# Minibinder variants against a Euplotes crassus protein-tyrosine-phosphatase

The target was a protein-tyrosine-phosphatase from Euplotes crassus, or possibly one domain of it.

Target sequence: MFSTCDIDQILPNLYLGSIFAAGNEETLEDNEITHILTMGNYMEPKFPDKFEYKVCKLDDDDTEDIKQYFHEGIEFIDEAIKNGGTVFVHCAAGVSRSSSMICAYLMKTYNWKFAKALSFTQERRWVVCPNSGFQKQLQEFEIEEGI

Starting binder sequence: DDDEEEDEEEDERFFRRIFFIIFMMLYLFLSLEDLDEEEAEEDLMLIKELMKELYSLIKKHKKKKKKKKDDQ

A model of the two together, with the target as the first chain:
């Protein structure tokens, strides 16, 4: 009965949250999730027969290369949504890694600068705080993509 | 002072994030006794992951406070 799920809607077909929601089949079904993008280590797909998974392995550390995953993550989200799916993007706490991917998606999809994408995401999930290395990489992505 | 008020708000946001992660770790830890060995191993690895994130946030916060002090 409780929402123990820790999941927040960013766009109609795009959700952001923590490992708690990723492990809660009822929560995922209630939000009509079809695709799960996992940003982190030690988080193997829990329901591989029910959802389409993509796993990008990295630690939440300033020195990790998250930018290497931005294009393939954006492609995964884009394809899912274009086909009528709903995507849940998560990491362990839903604070840094998954929120960085959400920002990259919003930046590329809507031609938004990083500051706007971050603000939009934080308004919908208040704990969002990409680590400083990821913030630098999102700013580099902004320039590289001509945003 | 507006600068002091902004620092207090930043500190409050920092502590809320820290407590949020600690709560998640506590929840996973307290759930361990109901899990089989494989499930418990996975949750212990997640606790380790959350500890790394917690450490990173604390380290970042200390650097921010030191930099502000040095710039004054």
């Amino acid at each position: 009965m409780f929402s123990t799920c820790d999941i927040d809607q960013i766009l109609p077909n795009l959700y952001l949250g923590s490992i708690f929601a990723a492990g809660n089949e009822e929560t995922l079904e209630d939000n009509e999730i079809t695709h799960i993008l996992t940003m982190g280590n030690y988080m193997e797909p829990k329901f591989p027969d029910k959802f389409e998974y993509k796993v990008c392995k990295l630690d939440d550390d300033d020195t990790e290369d998250i930018k290497q995953y931005f294009h393939e993550g954006i492609e995964f989200i884009d394809e899912a949504i274009k086909n009528g799916g709903t995507v849940f993007v998560h990491c362990a706490a839903g604070v840094s890694r998954s929120s960085s991917m959400i920002c990259a998606y919003l930046m590329k999809t809507y031609n938004w600068k990083f500051a706007k994408a971050l603000s939009f995401t934080q308004e919908r999930r208040w704990v969002v705080c990409p680590n400083s290395g990821f913030q630098k990489q999102l700013q580099e992505f902004e320039i590289e993509e001509g945003i | 002072d507006d600068d002091e008020e902004e620092d207090e708000e930043e500190d409050e946001r920092f502590f809320r994030r820290i407590f949020f992660i600690i709560f998640m770790m506590l929840y996973l830890f307290l759930s361990l006794e109901d899990l089989d060995e494989e499930e418990a191993e996975e949750d212990l690895m997640l606790i380790k992951e959350l500890m790394k994130e917690l450490y990173s946030l604390i380290k970042k916060h200390k650097k921010k406070k030191k930099k502000k002090k040095d710039d004054q």

All structures and binding changes described here were predicted by computer, and none was measured experimentally.

## F20Y/L46M/E49R

The first variant changed F20 in the binder's first helix and L46 and E49 in its second. None had assignable contacts, because the starting binder could not be placed reliably on the target. Predicted binding stayed about the same, and the edits were dropped. Y20 lay against target F2, A93 and V127 and hydrogen-bonded to target D6, M46 touched target I19 and F20, and R49 reached the target's N41 to M43 loop. These plausible contacts brought no net gain.

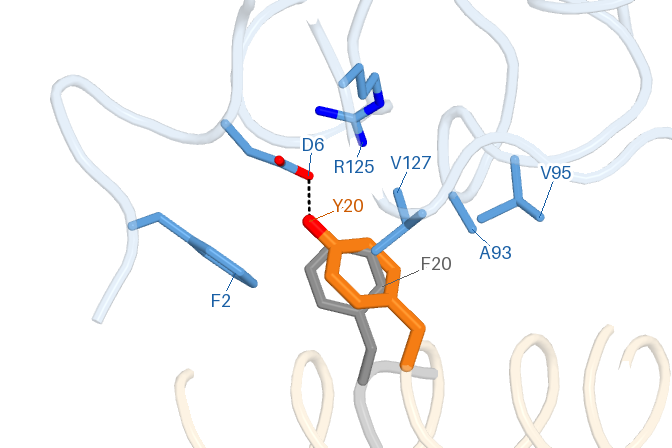
F20Y is shown with target F2, D6, A93 and V127, with the old side chain in gray, the new one in orange and target residues in blue. Only one of the repeated predictions is pictured each time, with dashes for its possible hydrogen bonds; the discussion ignores those that don't recur across predictions.

## R16K

In helix 1, binder R16, which had no dependable placement, became a lysine. The modelled interaction was essentially unchanged, so the parent sequence was kept. K16 rested on target W126. Both side chains are long and positive, which may have made them interchangeable.

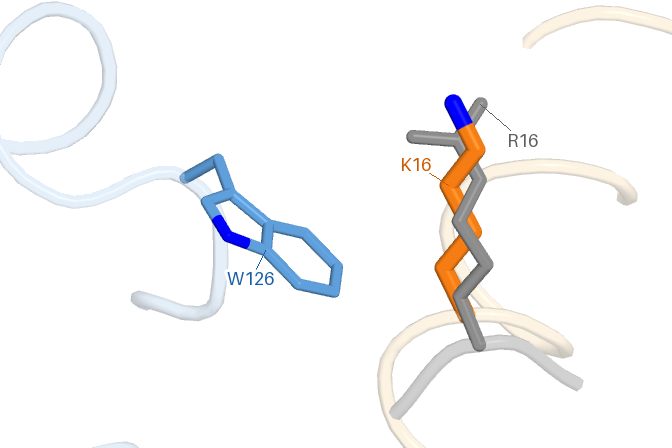
R16K is shown beside target W126.

## E4A

This edit removed a negative charge near the binder's N-terminus, where E4 had no defined partner. The variant was predicted to bind much like the parent sequence and was not retained. Its position on the target remained uncertain.

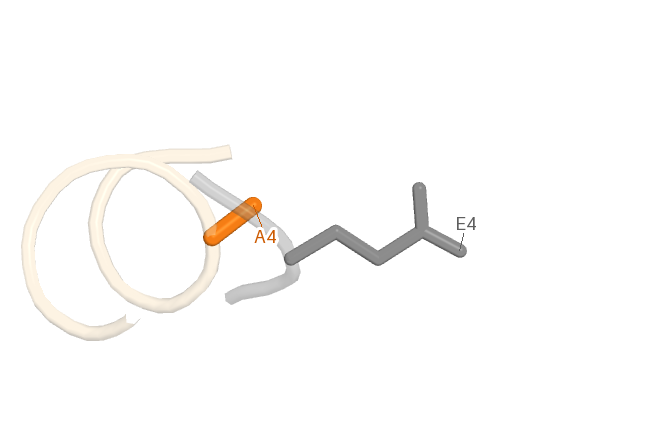
E4A is shown with no target residue near enough to draw.

## R17H/L28M/L50N

Binder R17 and L28 in helix 1 and L50 in helix 2, all without known contacts, were replaced together. Predicted binding was weaker, and the parent sequence stayed. The variant could not be placed reliably either, so no contact explained the loss.

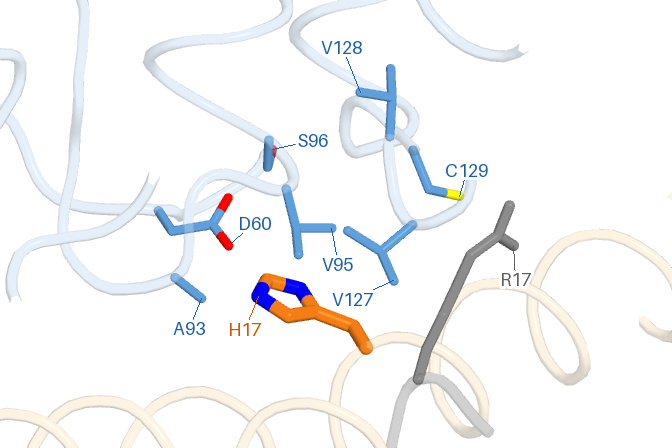
R17H is shown with target V95, V127, V128 and C129.

## L50D

Binder L50, still without an assigned partner, was next changed on its own, to aspartate. This variant was predicted to bind more weakly and was discarded. No trustworthy binding arrangement emerged, but the result suggested that position 50 preferred a hydrophobic side chain. Aspartate is costly to bury and also supports a helix less well than leucine.

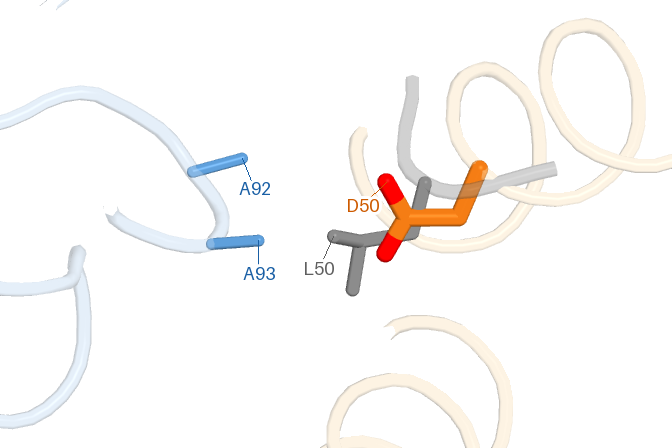
L50D is shown with target A92 and A93.

## L46Y/K52Q/K60D

Three edits along binder helix 2 replaced a leucine and two lysines whose contacts were undefined. Predicted binding was far stronger, and this variant became the parent sequence.

Y46 packed against target I19 and M43. Q52 hydrogen-bonded to target D59 and the backbone of target D60. The binder's own D60 hydrogen-bonded to the side chain and backbone of target S132, although it sat close to the negative target D62. The tyrosine ring may have covered a hydrophobic patch while the two shorter polar residues found well-placed partners, but the gain could not be assigned to any one edit.

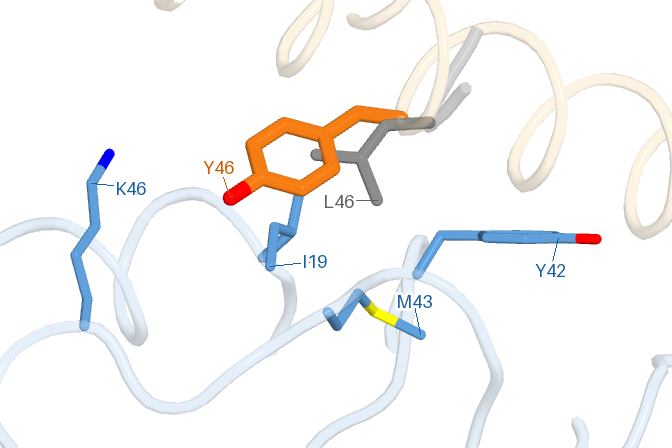
L46Y is shown with target I19, Y42, M43 and K46.

## E53T

Binder E53 in helix 2 became threonine. The glutamate had formed a salt bridge with target R97 and hydrogen bonds to the backbone of target A92 and A93, while pressing against the like-charged target D60. The modelled interaction got stronger, and the edit joined the parent sequence.

T53 hydrogen-bonded to target D60 and nestled against target A93 and V95. Threonine offers a hydroxyl to an acid and a methyl to nonpolar neighbours. Turning repulsion into a hydrogen bond probably outweighed the loss of the glutamate's polar contacts and of binder I21's packing against target A93.

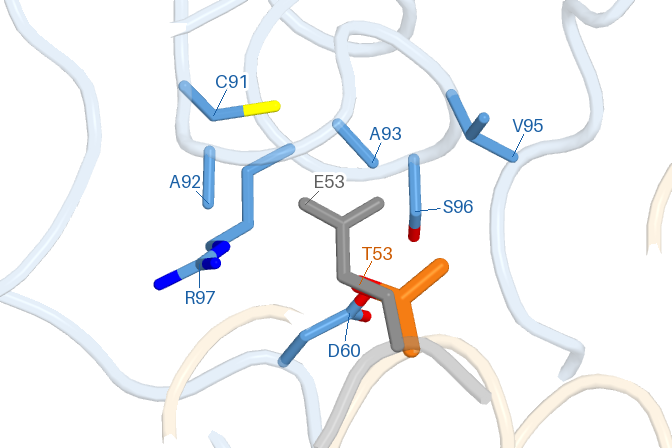
E53T is shown among target D60, A92, A93, V95 and R97.

## F20Y

This edit added a hydroxyl to binder F20, whose ring lay against target V95, W126 and V127. Predicted binding hardly moved, and phenylalanine was kept. Y20 still touched target W126 and V127 and gained hydrogen bonds to target D6 and R125, but left V95. The new bonds may only have repaid the lost packing and the cost of taking polar groups out of water.

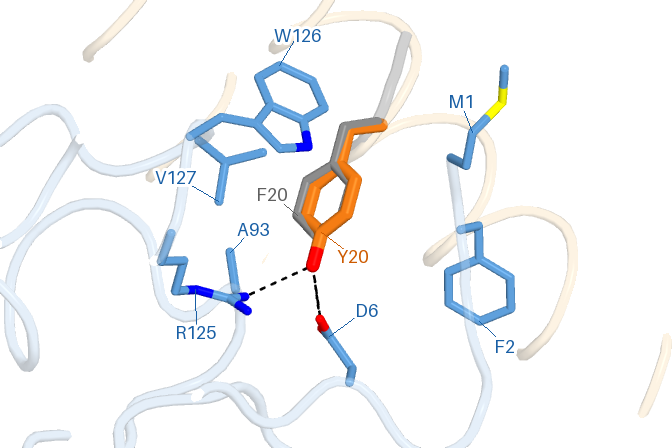
F20Y is shown with target D6, R125, W126 and V127.

## R13M/F20Y/F23S

Here F20Y was combined with edits to binder R13 and F23, two helix 1 residues without persistent target contacts. The modelled interaction was about as strong as before, so the parent sequence stood. M13 reached target W126, S23 touched target F2, and Y20 added target M1 and F2 to the contacts it had made as a single edit. Extra contact in this region apparently added little.

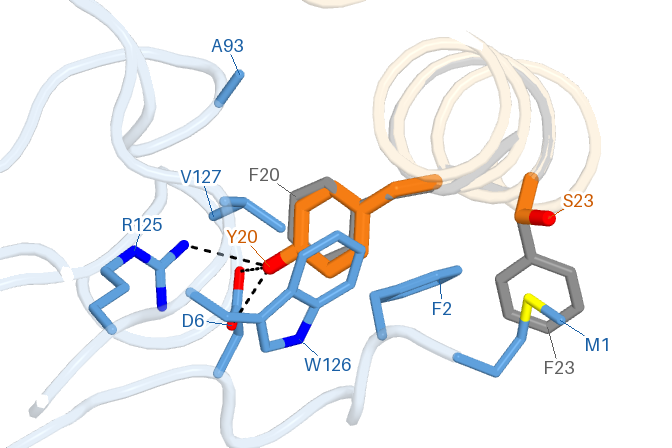
F20Y and F23S are shown with target M1, F2, D6, R125 and W126.

## M45K/Y46S/E49R

This variant altered a cluster on binder helix 2. M45 had touched target Y42, and Y46 had covered target I19 and M43. E49 had lain against target N41 and Y42, near D59, and formed a salt bridge with target R97. Predicted binding was weaker, and the edits were rejected.

K45 found no lasting partner, and S46 only grazed target I19. R49 hydrogen-bonded to the backbone of target N41 and Y42 but lost the salt bridge, and binder S56 lost its bond to the backbone of target D60. Reduced hydrophobic cover and the charge reversal could both have contributed.

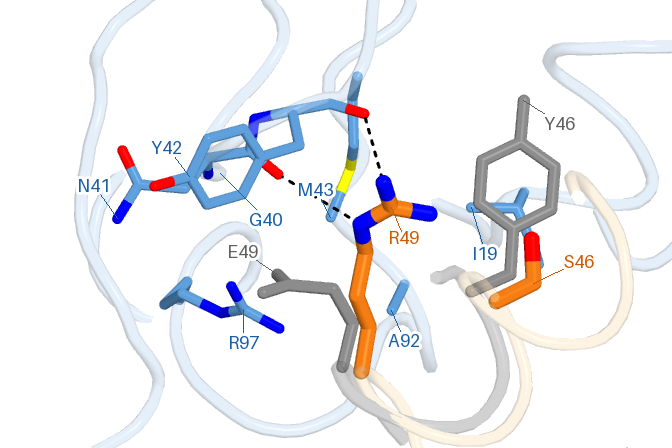
E49R and Y46S are shown with target I19, N41, Y42, M43 and R97.

## K48Y

Binder K48 in helix 2, which only brushed target Y42, became tyrosine. There was no appreciable change in predicted binding, and lysine stayed. Y48 packed against target Y42, and binder E49 gained backbone hydrogen bonds to that loop, while binder F20 lost contact with target V95. The gains and losses may have cancelled.

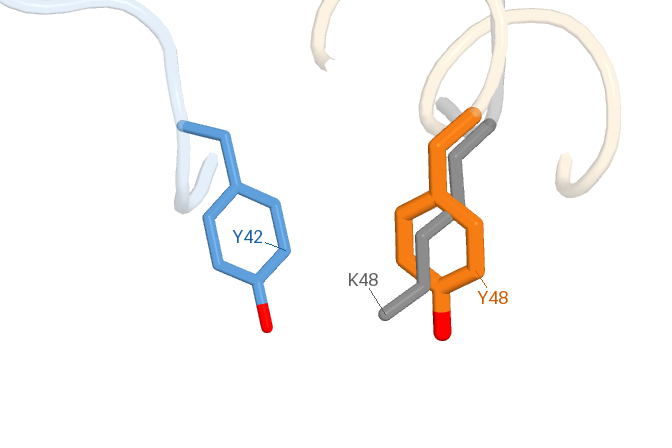
K48Y is shown next to target Y42.

## F20Y/I21K/Q52A

Alongside F20Y at the target's V95, W126 and V127 patch, this variant changed binder I21, which skimmed target A93, and Q52, which hydrogen-bonded to target D59 and D60. It was predicted to bind far more weakly and was dropped.

The binder no longer had a reliable placement. Because F20Y alone had been neutral, suspicion fell on the other edits. Lysine may have put a charge near a nonpolar surface, and alanine could not make the glutamine's hydrogen bonds, but these effects were not separated.

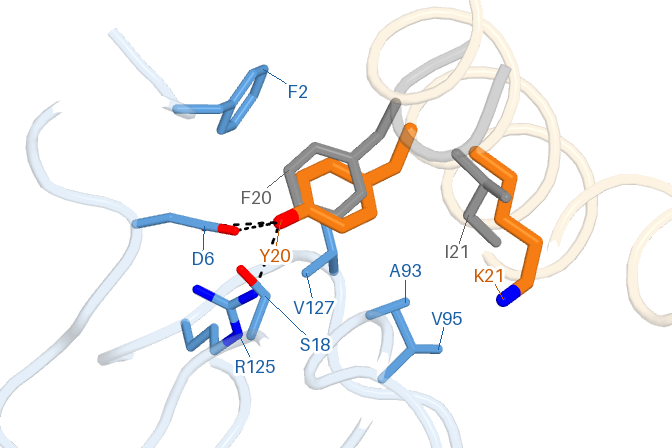
F20Y and I21K are shown with target D6, S18, A93, V95 and V127.

## L50A/Q52R/L57V

Two helix 2 leucines were shortened: L50, which had packed against target A92 and A93, and L57, which had met target C129. Binder Q52, the partner of target D59 and D60, became arginine. The modelled interaction got weaker, leaving the parent sequence in place.

R52 formed a salt bridge with target D59, but A50 scarcely reached target A92 and V57 held no regular contact. Binder S56 also lost its hydrogen bond. The new charge pair apparently could not make up for the lost packing and hydrogen bonds, in keeping with the earlier losses when L50 was replaced.

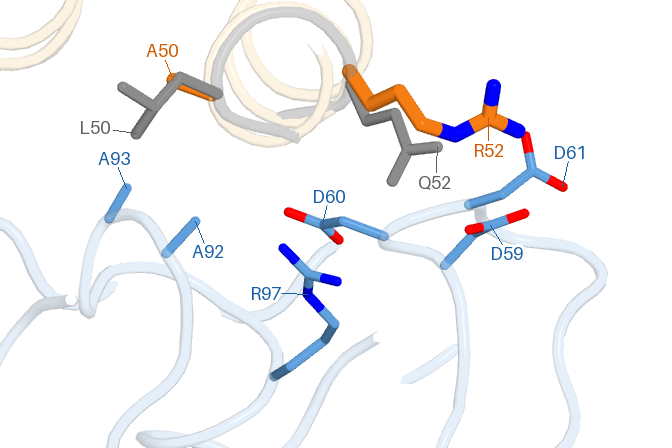
Q52R and L50A are shown with target D59, D60, A92 and A93.

## F23S

Binder F23, which had no consistent target partner, was changed to serine on its own. Predicted binding was comparable to that of the parent sequence, which was retained. S23 touched target F2, but neither this contact nor the original ring seemed to matter much.

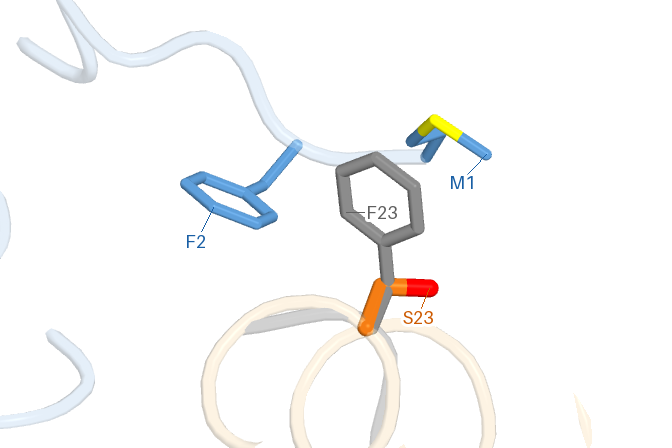
F23S is shown with target M1 and F2.

## M45L/E49R/S56A

These edits replaced binder M45, which touched target Y42, E49, which paired with target R97, and S56, which hydrogen-bonded to the backbone of target D60. Predicted binding was much weaker, and none was carried forward.

L45 lost steady contact, R49 touched only target Y42, and A56 just brushed target N131. Binder Q52 also lost its hydrogen bond to target D59. The polar network along helix 2 had probably loosened, although no single edit could be blamed.

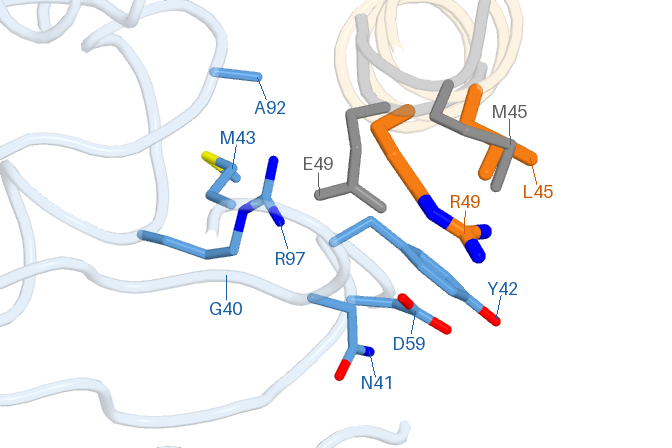
E49R and M45L are shown with target N41, Y42, D59 and R97.

## F19T

Threonine replaced binder F19, a helix 1 residue with no sustained target contact. The modelled interaction held level, and the edit was not adopted. T19 reached target M1 while binder F20 slipped off target V95, which suggested a minor trade at the edge of the interface.

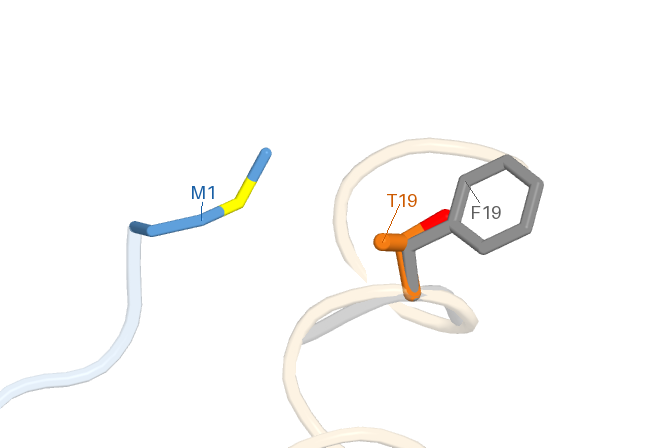
F19T is shown beside target M1.

## E42Y/L57F/K63E

In helix 2, this variant changed E42 and K63, which formed salt bridges with target K46 and D62 respectively, and L57, which lay against target C129. It was predicted to bind more weakly and was set aside.

F57 still touched target C129, but Y42 and E63 of the binder had no stable partners. Binder T53 shifted from target A93 toward D60, and binder S56 lost its hydrogen bond. Losing the salt bridges was a likely cause, though the bulkier ring may also have nudged the helix.

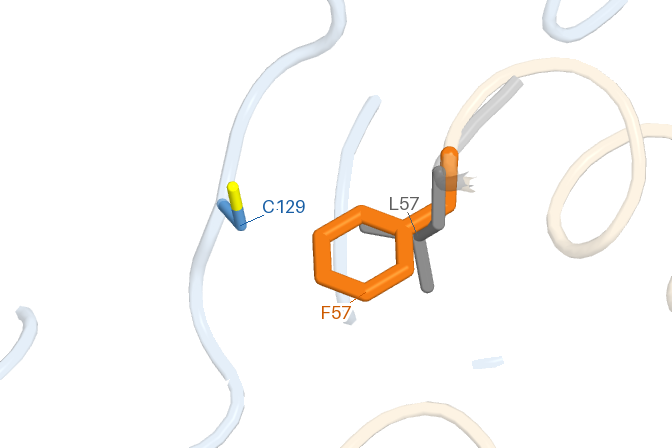
L57F is shown with target C129.

## R17E/E42A/L57K

Binder R17 had hydrogen-bonded to the backbone of target V127 and V128 and rested on V127 and C129. Its charge was reversed, while binder E42, the partner of target K46, became alanine and L57, beside target C129, became lysine. The modelled interaction got far weaker, and the edits were discarded.

E17 and K57 made only glancing contacts, and A42 made no lasting one. Binder K59 gained a salt bridge with target D61, but binder S56 again lost its hydrogen bond. Glutamate cannot donate hydrogen bonds as arginine does, and lysine is a poor substitute for leucine in a nonpolar contact, so either could have added to the cost of the missing K46 salt bridge.

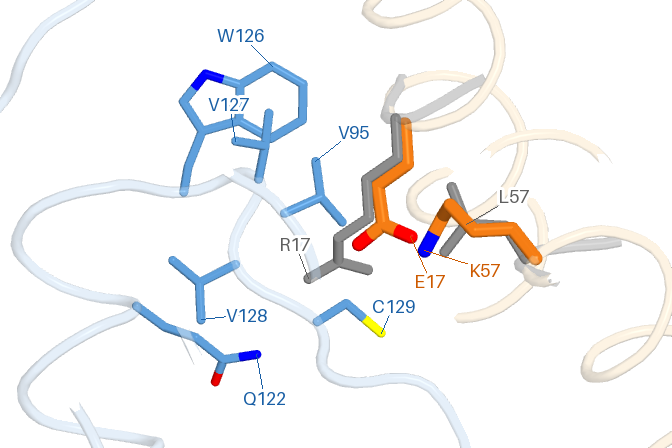
R17E and L57K are shown with target V95, W126, V127, V128 and C129.

## L46Y/K52Q/E53T/K60D

The best design overall carried L46Y/K52Q/E53T/K60D. It was predicted to bind far more tightly than the starting binder, with a confidently modelled interface.

Final binder sequence: DDDEEEDEEEDERFFRRIFFIIFMMLYLFLSLEDLDEEEAEEDLMYIKELMQTLYSLIKDHKKKKKKKKDDQ

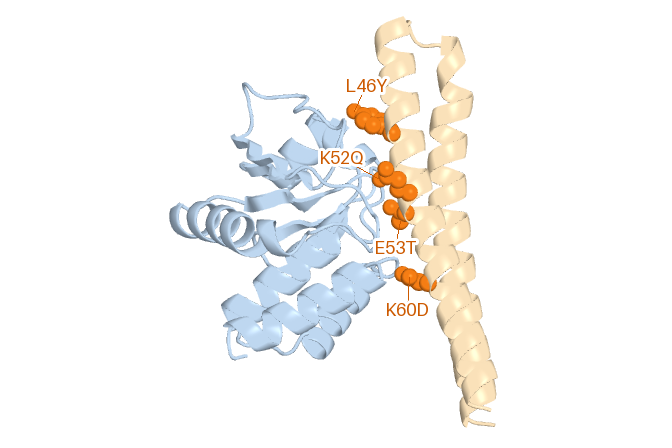
The whole final complex is shown with the target in pale blue, the binder in pale orange and the side chains that differ from the start as orange spheres.

## What the predictions favored

Binder helix 2 carried most of the interface. The clearest single preference was for threonine over glutamate at position 53, where a small neutral side chain could hydrogen-bond to target D60. Evidence from combined edits favored an aromatic residue at 46 against target I19 and M43, and leucines at 50 and 57 against target A92, A93 and C129. It also favored hydrogen-bonding residues at 52, 56 and 60, facing target D59, D60 and S132, and complementary charges at 42, 49 and 63, facing target K46, R97 and D62.

On helix 1, the favored design used R17 to hold the backbone of target V127 and V128, and a ring at 20, where phenylalanine and tyrosine did equally well, to cover target W126 and V127. Binder M24, Y27 and L28 lay against target F20, though none was tested alone.

The predictions argued against an acid at 50 or 53, and against combinations that shrank the hydrophobic contacts, put lysine at 21 or 57, or removed established salt bridges and hydrogen bonds. New contacts from binder positions 13, 19, 23 and 48 brought no predicted benefit.